Reading a nanobody interface on a Micromonospora acetyltransferase

The surface this nanobody covers lies near the C-terminal end of its target, a predicted GNAT superfamily acetyltransferase from Micromonospora. Short helical stretches give way there to a long loop, presenting a mix of nonpolar side chains, polar groups and exposed backbone. Nothing here is measured in a laboratory: the structures and the effect of each edit all come from computer prediction.

The target sequence is: MSSEEQALVAEELIDSVERGRFELYRDGELVGWLYYTHLKPNRYALRHTEVESSHQHQGVAGAMVRRVFDEIRAREGTITAICPFVVEFLSRTTTYADLIDARHPGYSDRAAAESAQAKTGG

The starting nanobody is: QVQLVESGGGLVQAGGSLRLSCAASGSISNIRLMGWYRQAPGKQRELVAAITINGRIDYADSVKGRFTLSRDNAKNTVYLQMNSLKPEDTAVYYCNVFGTGNYWGQGTQVTVSS

Predicted structure:
């Protein structure tokens, strides 16, 4: 509890409601962010994950997704998995399966999620 | 690869009961969510009841207290006990399995006469 909060890296998740994204900070530096929209109050469609270019391959996205899921669980909310990284994360574990929004679960596999984003971007 | 066998639909008078069953078979490696959805003519498909692998059950507000979802993990089967049925429950009921893939049954008709 207390000693882990004082570990080697001060890591903080901030919910930027005005930007519609969760932001992960390490030692005061923004290292990653995850865009969301609300389908209804407390129902989070997780749309797009980004990691600061100088912090890639350092486990930022995974760390951020875990903190986001923990926060949404604490809010008693649910997740619609749109972002390919989030979809893949959920496919590797059942730890967060309780957060899946039964009305709108999102994509079940990463390839489908990536295909949908490519069409949107194209 | 994944097959869903639905049963239990039919015609019933208002106030009656039905029990739906859906058994999943085939190459289902990771089920995250399994449940029932329904679609009435001219309406969009909507959640009725679903259960996550962790045991969280979600019900549509319109069926809470009347419908009960249960799961037999050993058989990959979910059951929907529908009590106090109303004409507005009339719909095609679809089983859904969400996990490695997203699979739907063919649907079973439930008709509740007044």
């Amino acid at each position: 509890m207390s000693s882990e909060e004082q570990a080697l890296v001060a890591e903080e998740l901030i919910d930027s409601v005005e930007r519609g994204r969760f932001e992960l900070y390490r030692d005061g530096e923004l290292v990653g962010w995850l865009y969301y929209t609300h389908l209804k109050p407390n129902r989070y469609a997780l749309r797009h994950t980004e990691v600061e270019s100088s912090h890639q391959h350092q486990g930022v996205a995974g760390a951020m997704v875990r903190r986001v899921f923990d926060e949404i669980r604490a809010r008693e909310g649910t997740i619609t998995a749109i972002c390919p990284f989030v979809v893949e994360f959920l496919s590797r574990t059942t730890t967060y399966a309780d957060l899946i929004d039964a009305r709108h679960p999102g994509y079940s596999d990463r390839a489908a999620a990536e295909s949908a984003q490519a069409k949107t971007g194209g | 690869q994944v097959q869903l066998v639905e049963s239990g639909g039919g015609l019933v008078q208002a106030g009656g009961s039905l029990r739906l069953s859906c058994a999943a078979s085939g190459s289902i490696s990771n089920i995250r969510l399994m449940g029932w959805y329904r679609q009435a003519p001219g309406k969009q498909r909507e959640l009725v009841a679903a259960i996550t692998i962790n045991g969280r059950i979600d019900y549509a507000d319109s069926v809470k207290g009347r419908f009960t979802l249960s799961r037999d993990n050993a058989k990959n089967t979910v059951y929907l006990q529908m009590n106090s049925l109303k004409p507005e429950d009339t719909a095609v009921y679809y089983c859904n399995v969400f996990g490695t893939g997203n699979y739907w049954g063919q649907g079973t008709q439930v008709t509740v006469s007044s």

Numbering runs sequentially along each chain, with no antibody scheme. In the binder's CDR1, R32 lies against target L90 and I100 and hydrogen bonds to the L90 backbone, while L33 meets target A102. Framework residues Y37 and L47 also gather around A102. In CDR2, T52, I53, N54 and R56 cover target T94, A97 and D98. In CDR3, F98 rests along the target loop from P105 to S108. Each variant is built on the running best, initially this design. Edits always refer to the binder.

Versus the running best, D58T is predicted to bind better. The CDR2 aspartate only grazes target A102, whereas threonine settles against it. An uncharged side chain with a methyl group is plausibly a better neighbour for alanine than a carboxylate, which is costly to shield from water. D58T is carried forward.

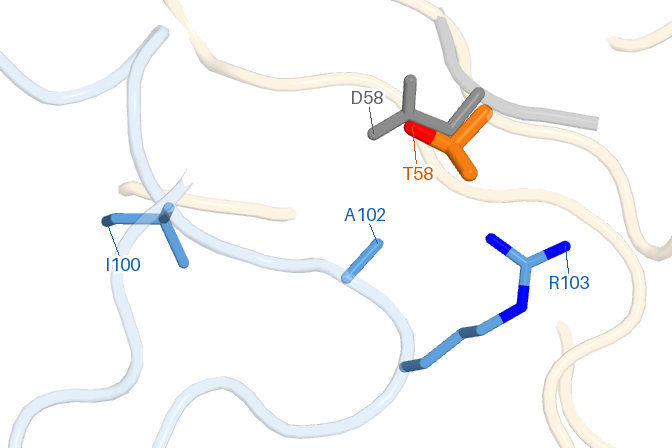
D58T beside target I100, A102 and R103, with the old side chain gray, the new one orange and target residues blue. Each close-up shows one of several predicted models, with close polar atoms joined by dashes; a bond that most other predictions lack is treated as absent in the text.

There is reason to expect that T100N makes binding to the target stronger. In CDR3, threonine skims target S108 and D109, and asparagine skims only D109. The gains appear elsewhere: binder R32 meets target S91, and the backbone of binder N102 hydrogen bonds to target S108. This suggests an indirect effect through loop shape. T100N joins the running best.

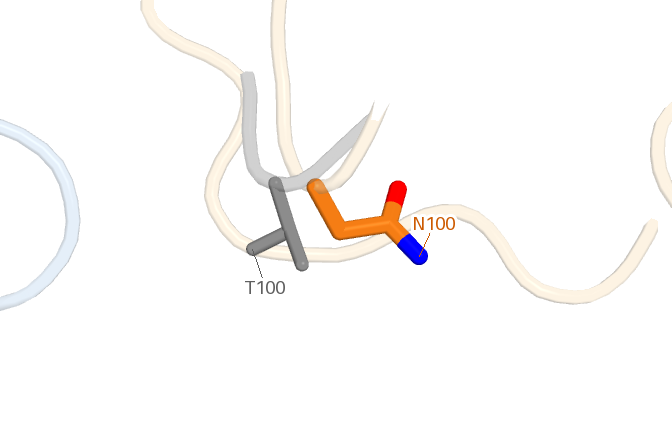
T100N, with no target residue close enough to be drawn.

The M34R+G99A variant's affinity probably rises above the running best. Position 34 in CDR1 has no steady target contact with either side chain, and position 99 in CDR3 brushes target S108 before and after. Alanine might stiffen the loop, but the contacts do not explain the gain, and neither edit can be credited separately. Both are kept.

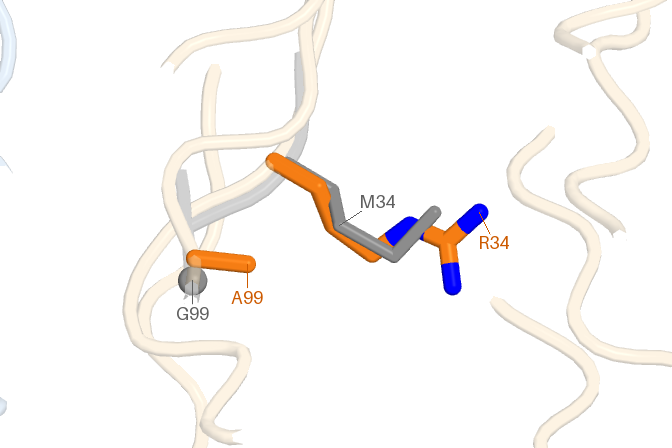
M34R+G99A, with no target residue near enough to appear.

Versus the running best, G101Y is predicted to bind about equally well. The CDR3 glycine lightly touches target S108, and tyrosine adds only a glancing contact with D109. The large ring seems to find room at the edge of the interface without finding much to hold. The running best is unchanged.

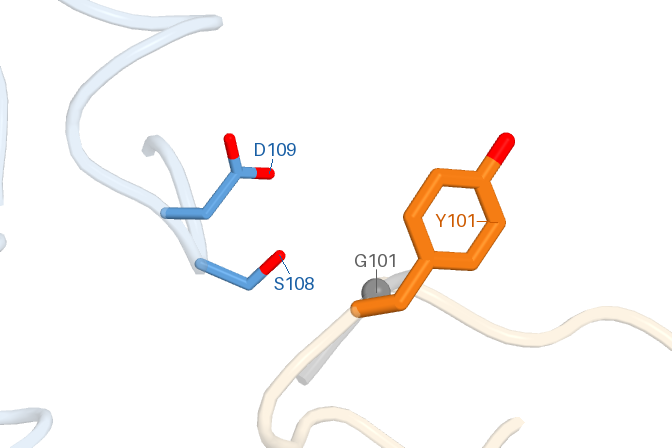
G101Y next to target S108 and D109.

There is reason to expect that N102T makes binding much weaker. In the running best, this CDR3 asparagine makes only faint contact with target S108. Threonine hydrogen bonds to S108, including through its own backbone, while binder R32 gains target L90 and binder N54 loses target A97. New hydrogen bonds need not improve a design, and one possibility is that a side chain branched close to the backbone disturbs CDR3. The edit is dropped.

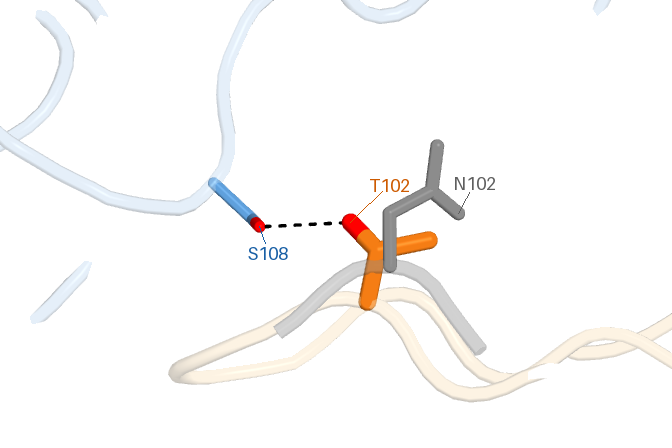
N102T next to target S108.

The I53S+N102T variant's affinity probably sinks far below the running best. In CDR2, serine keeps the contact that isoleucine makes with target T94. Binder T102 again hydrogen bonds to target S108, as does the backbone of binder G101. Since N102T alone gives a large predicted loss, this pair says little about the serine. Neither edit is kept.

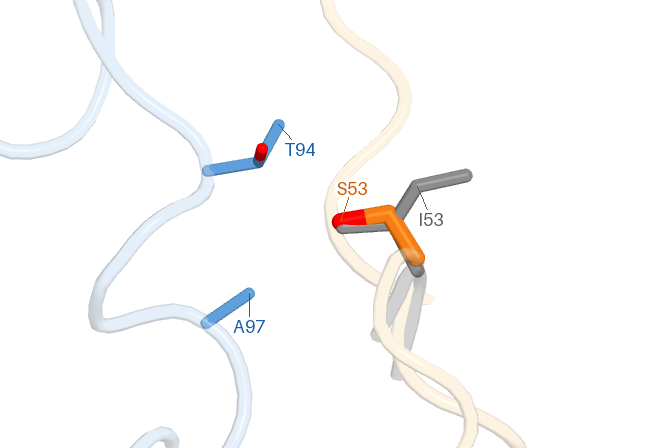
The I53S edit with target T94 and A97.

Versus the running best, R56S is predicted to bind far worse. The CDR2 arginine lies against target D98, and with serine the variant cannot be placed reliably on the target, so its contacts are unknown. A long, positively charged side chain suits an acidic neighbour, and serine presumably lacks both the reach and the charge. R56 stays.

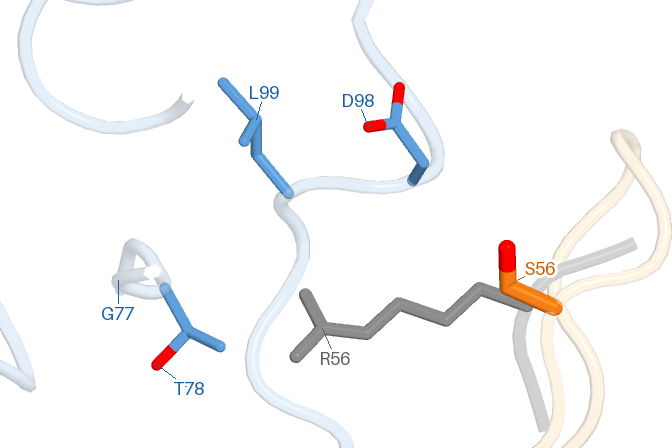
R56S laid onto the earlier design's pose, with target G77, T78, D98 and L99.

There is reason to expect that T52N+I53S makes binding weaker. Binder T52 sits against target A97 and D98, but asparagine only grazes D98. At position 53, the contact with target T94 gives way to light touches on A97 and D98. Binder N54 also loses its hydrogen bond to the T94 backbone. Although binder N30 and R32 gain hydrogen bonds to the backbone of target L90, CDR2 appears to loosen. The pair is set aside.

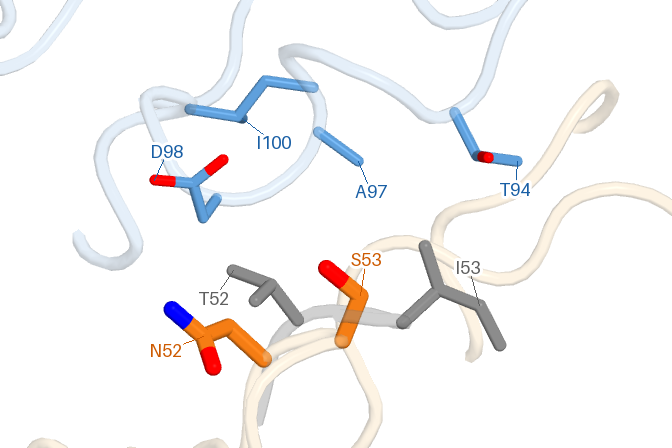
T52N+I53S among target T94, A97, D98 and I100.

With I53S alone, affinity probably sinks below the running best. Isoleucine rests against target T94, whereas serine here only skims T94 and A97. The smaller, polar side chain probably offers less nonpolar surface to the threonine, even when it keeps touching it, as it does alongside N102T. This edit could also account for the preceding loss, leaving the effect of T52N unresolved. I53 is retained.

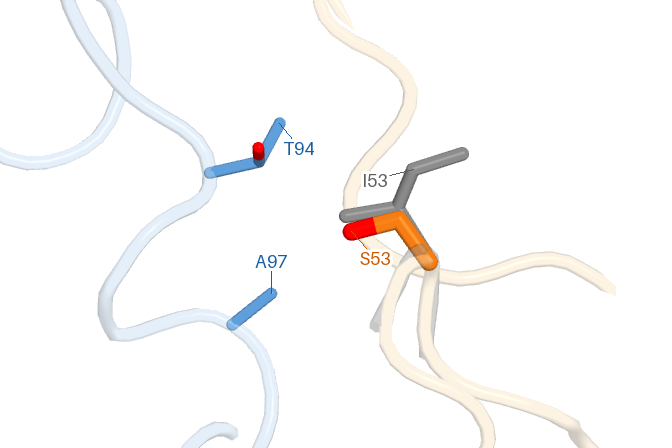
I53S near target T94 and A97.

Versus the running best, N54Y is predicted to bind much worse. This CDR2 asparagine hydrogen bonds to the backbone of target T94 and D98 and to the D98 side chain, and it nestles against A97 and D98. Tyrosine keeps the T94 bond and leans on T94 and D98, but loses the bonds to D98. Neighbouring binder T52 also loses target A97. A compact amide seems to fit this polar site in a way that a ring cannot. N54 stays.

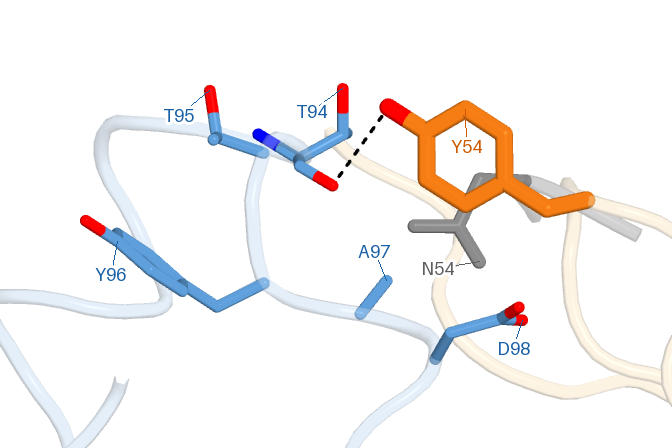
N54Y beside the target stretch from T94 to D98.

There is reason to expect that T52Y+T58L makes binding far weaker. Tyrosine keeps the contacts of binder T52 with target A97 and D98, and adds contact with I100 and a hydrogen bond to its backbone. Leucine, however, only brushes target A102 and R103, where threonine sits snugly on A102. Binder N54 loses its bond to the target T94 backbone. The extra bulk may shift CDR2, though the blame cannot be divided. Both threonines remain.

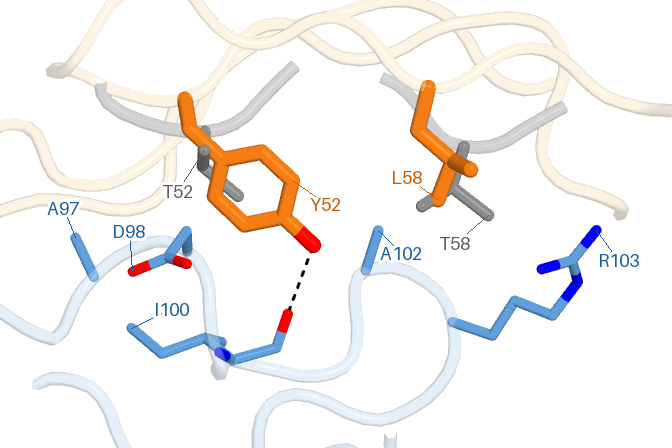
T52Y+T58L with target A97, D98, I100, A102 and R103.

The I57T+G101Y variant's affinity probably falls below the running best. Position 57 in CDR2 makes no steady target contact before or after, and binder Y101 again skims target S108 and D109. Binder R56 trades its contact with target D98 for a hydrogen bond to the I100 backbone. Because G101Y alone is about neutral, suspicion falls on I57T, perhaps through the positioning of R56. Neither edit is adopted.

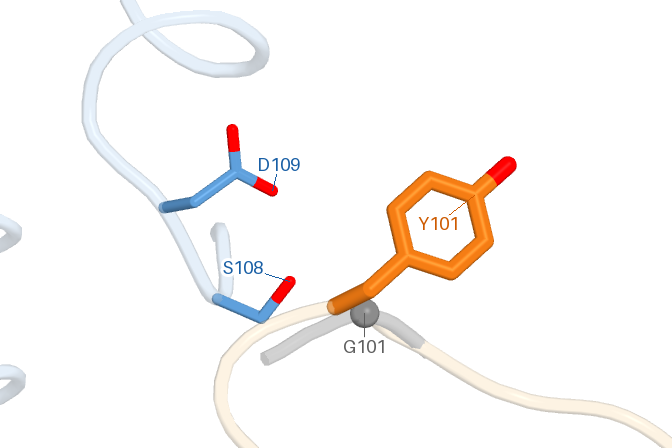
The G101Y edit with target S108 and D109.

Versus the running best, L33I+N54Q is predicted to bind worse. In CDR1, leucine touches target A102 and P105, while isoleucine keeps A102 and exchanges P105 for I100. In CDR2, glutamine preserves the hydrogen bonds to the backbone of target T94 and D98 and adds T95, but loses A97 and the bond to the D98 side chain. The longer amide may fit less closely, although either edit could be responsible. The running best stands.

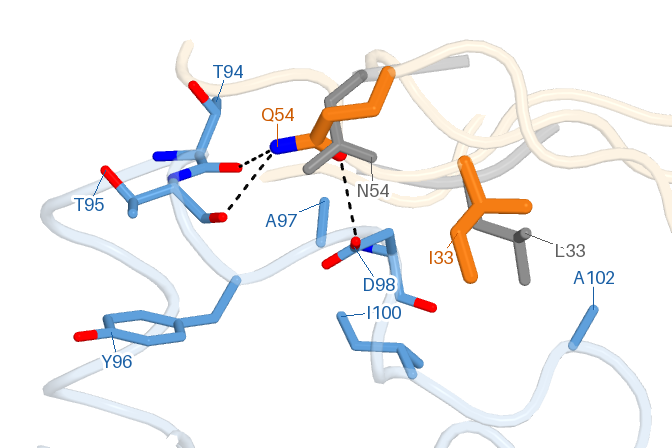
L33I+N54Q with target T94 to D98, I100 and A102.

There is reason to expect that R32K+N100L makes binding much weaker. In the running best, binder R32 lies against target S91 and I100 and hydrogen bonds to the S108 backbone, while binder N100 lightly touches S108 and D109. The variant yields no dependable placement on the target. Lysine keeps the charge but lacks arginine's broad hydrogen-bonding tip, and leucine might alter CDR3, so the cause remains open. Both edits are discarded.

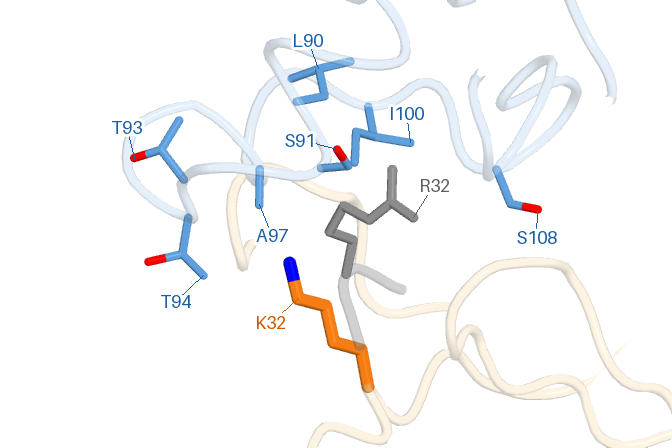
R32K laid onto the earlier design's pose, with target residues including L90, S91, I100 and S108.

The A99L variant's affinity probably drops far below the running best. The CDR3 alanine makes only slight contact with target S108, yet with leucine no trustworthy complex emerges. Glycine and alanine are both accommodated here, which suggests limited space beside binder F98, the loop's main contact residue. A99 is kept.

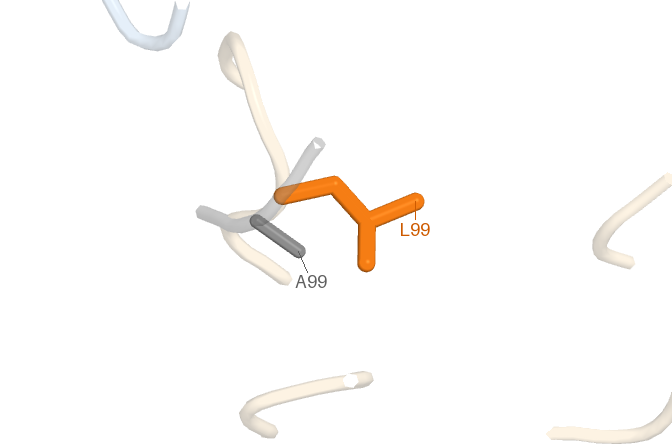
A99L laid onto the earlier design's pose, with no target residue close enough to be drawn.

Versus the running best, R32L is predicted to bind worse. Leucine keeps contact with target I100 and picks up L90, but gives up S91 and the hydrogen bond to the S108 backbone. It seems to replace the nonpolar stem of arginine without supplying the polar tip that this mixed surface can use. R32 stays.

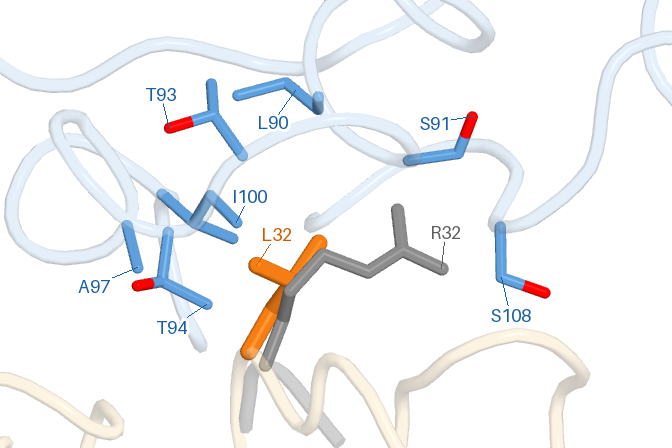
R32L with target residues including L90, S91, I100 and S108.

There is reason to expect that N102I makes binding far weaker. Isoleucine presses against target S108, which asparagine only grazes, and binder R32 also moves against S108. As with threonine, closer contact accompanies a large predicted loss. Both replacements branch near the backbone, so the loop may need a shape that asparagine adopts more easily, though the contacts do not establish this. The edit is not kept.

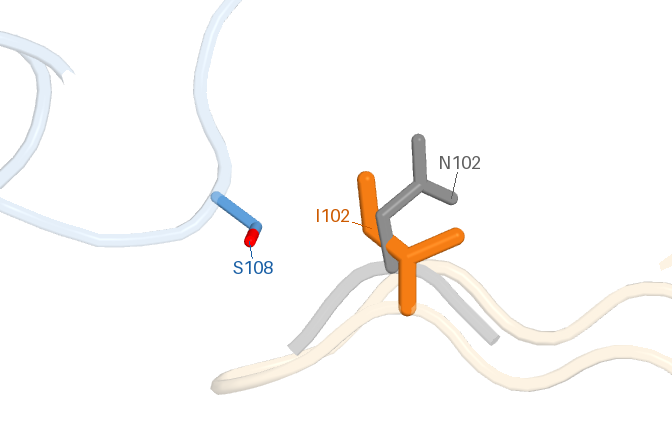
N102I beside target S108.

The best design overall carries M34R+D58T+G99A+T100N. It is predicted to bind far better than the starting nanobody, and its interface is modelled with confidence.

Its sequence is: QVQLVESGGGLVQAGGSLRLSCAASGSISNIRLRGWYRQAPGKQRELVAAITINGRITYADSVKGRFTLSRDNAKNTVYLQMNSLKPEDTAVYYCNVFANGNYWGQGTQVTVSS

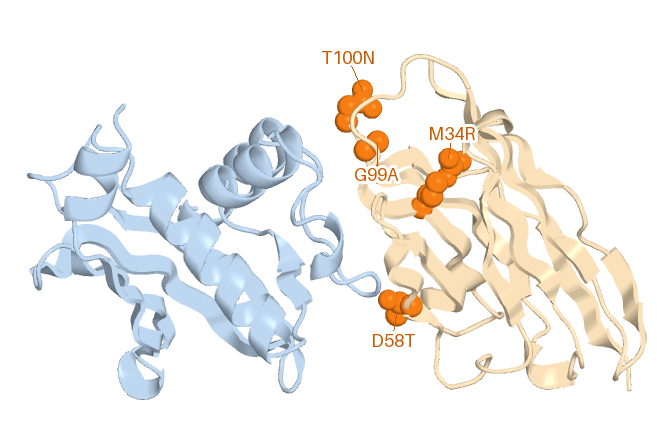
The whole final complex, with the target pale blue, the binder pale orange and side chains that differ from the start as orange spheres.

For this target, the predictions favor a close-fitting CDR2 over T94, A97 and D98. The binder does best with nonpolar isoleucine at 53, compact asparagine at 54 and long, positive arginine at 56, supported by T52 and probably I57. Target A102 is well served by an uncharged threonine at binder position 58, alongside L33, Y37 and L47. Arginine at binder position 32 is favored for spanning target S91, I100 and the S108 backbone. Binder F98 supplies an aromatic surface along target P105 to S108, though no variant tests it.

In the rest of the binder's CDR3, the predictions favor a small residue at 99 and asparagine at 100 and 102, while 101 tolerates tyrosine. They argue against shrinking 53 or 56, placing a ring at 54, enlarging 52 and 58 together, putting leucine at 32 or 99, or using threonine or isoleucine at 102. Extra contacts with target S108 are a poor guide to predicted affinity, and residues that hardly meet the target can still matter greatly.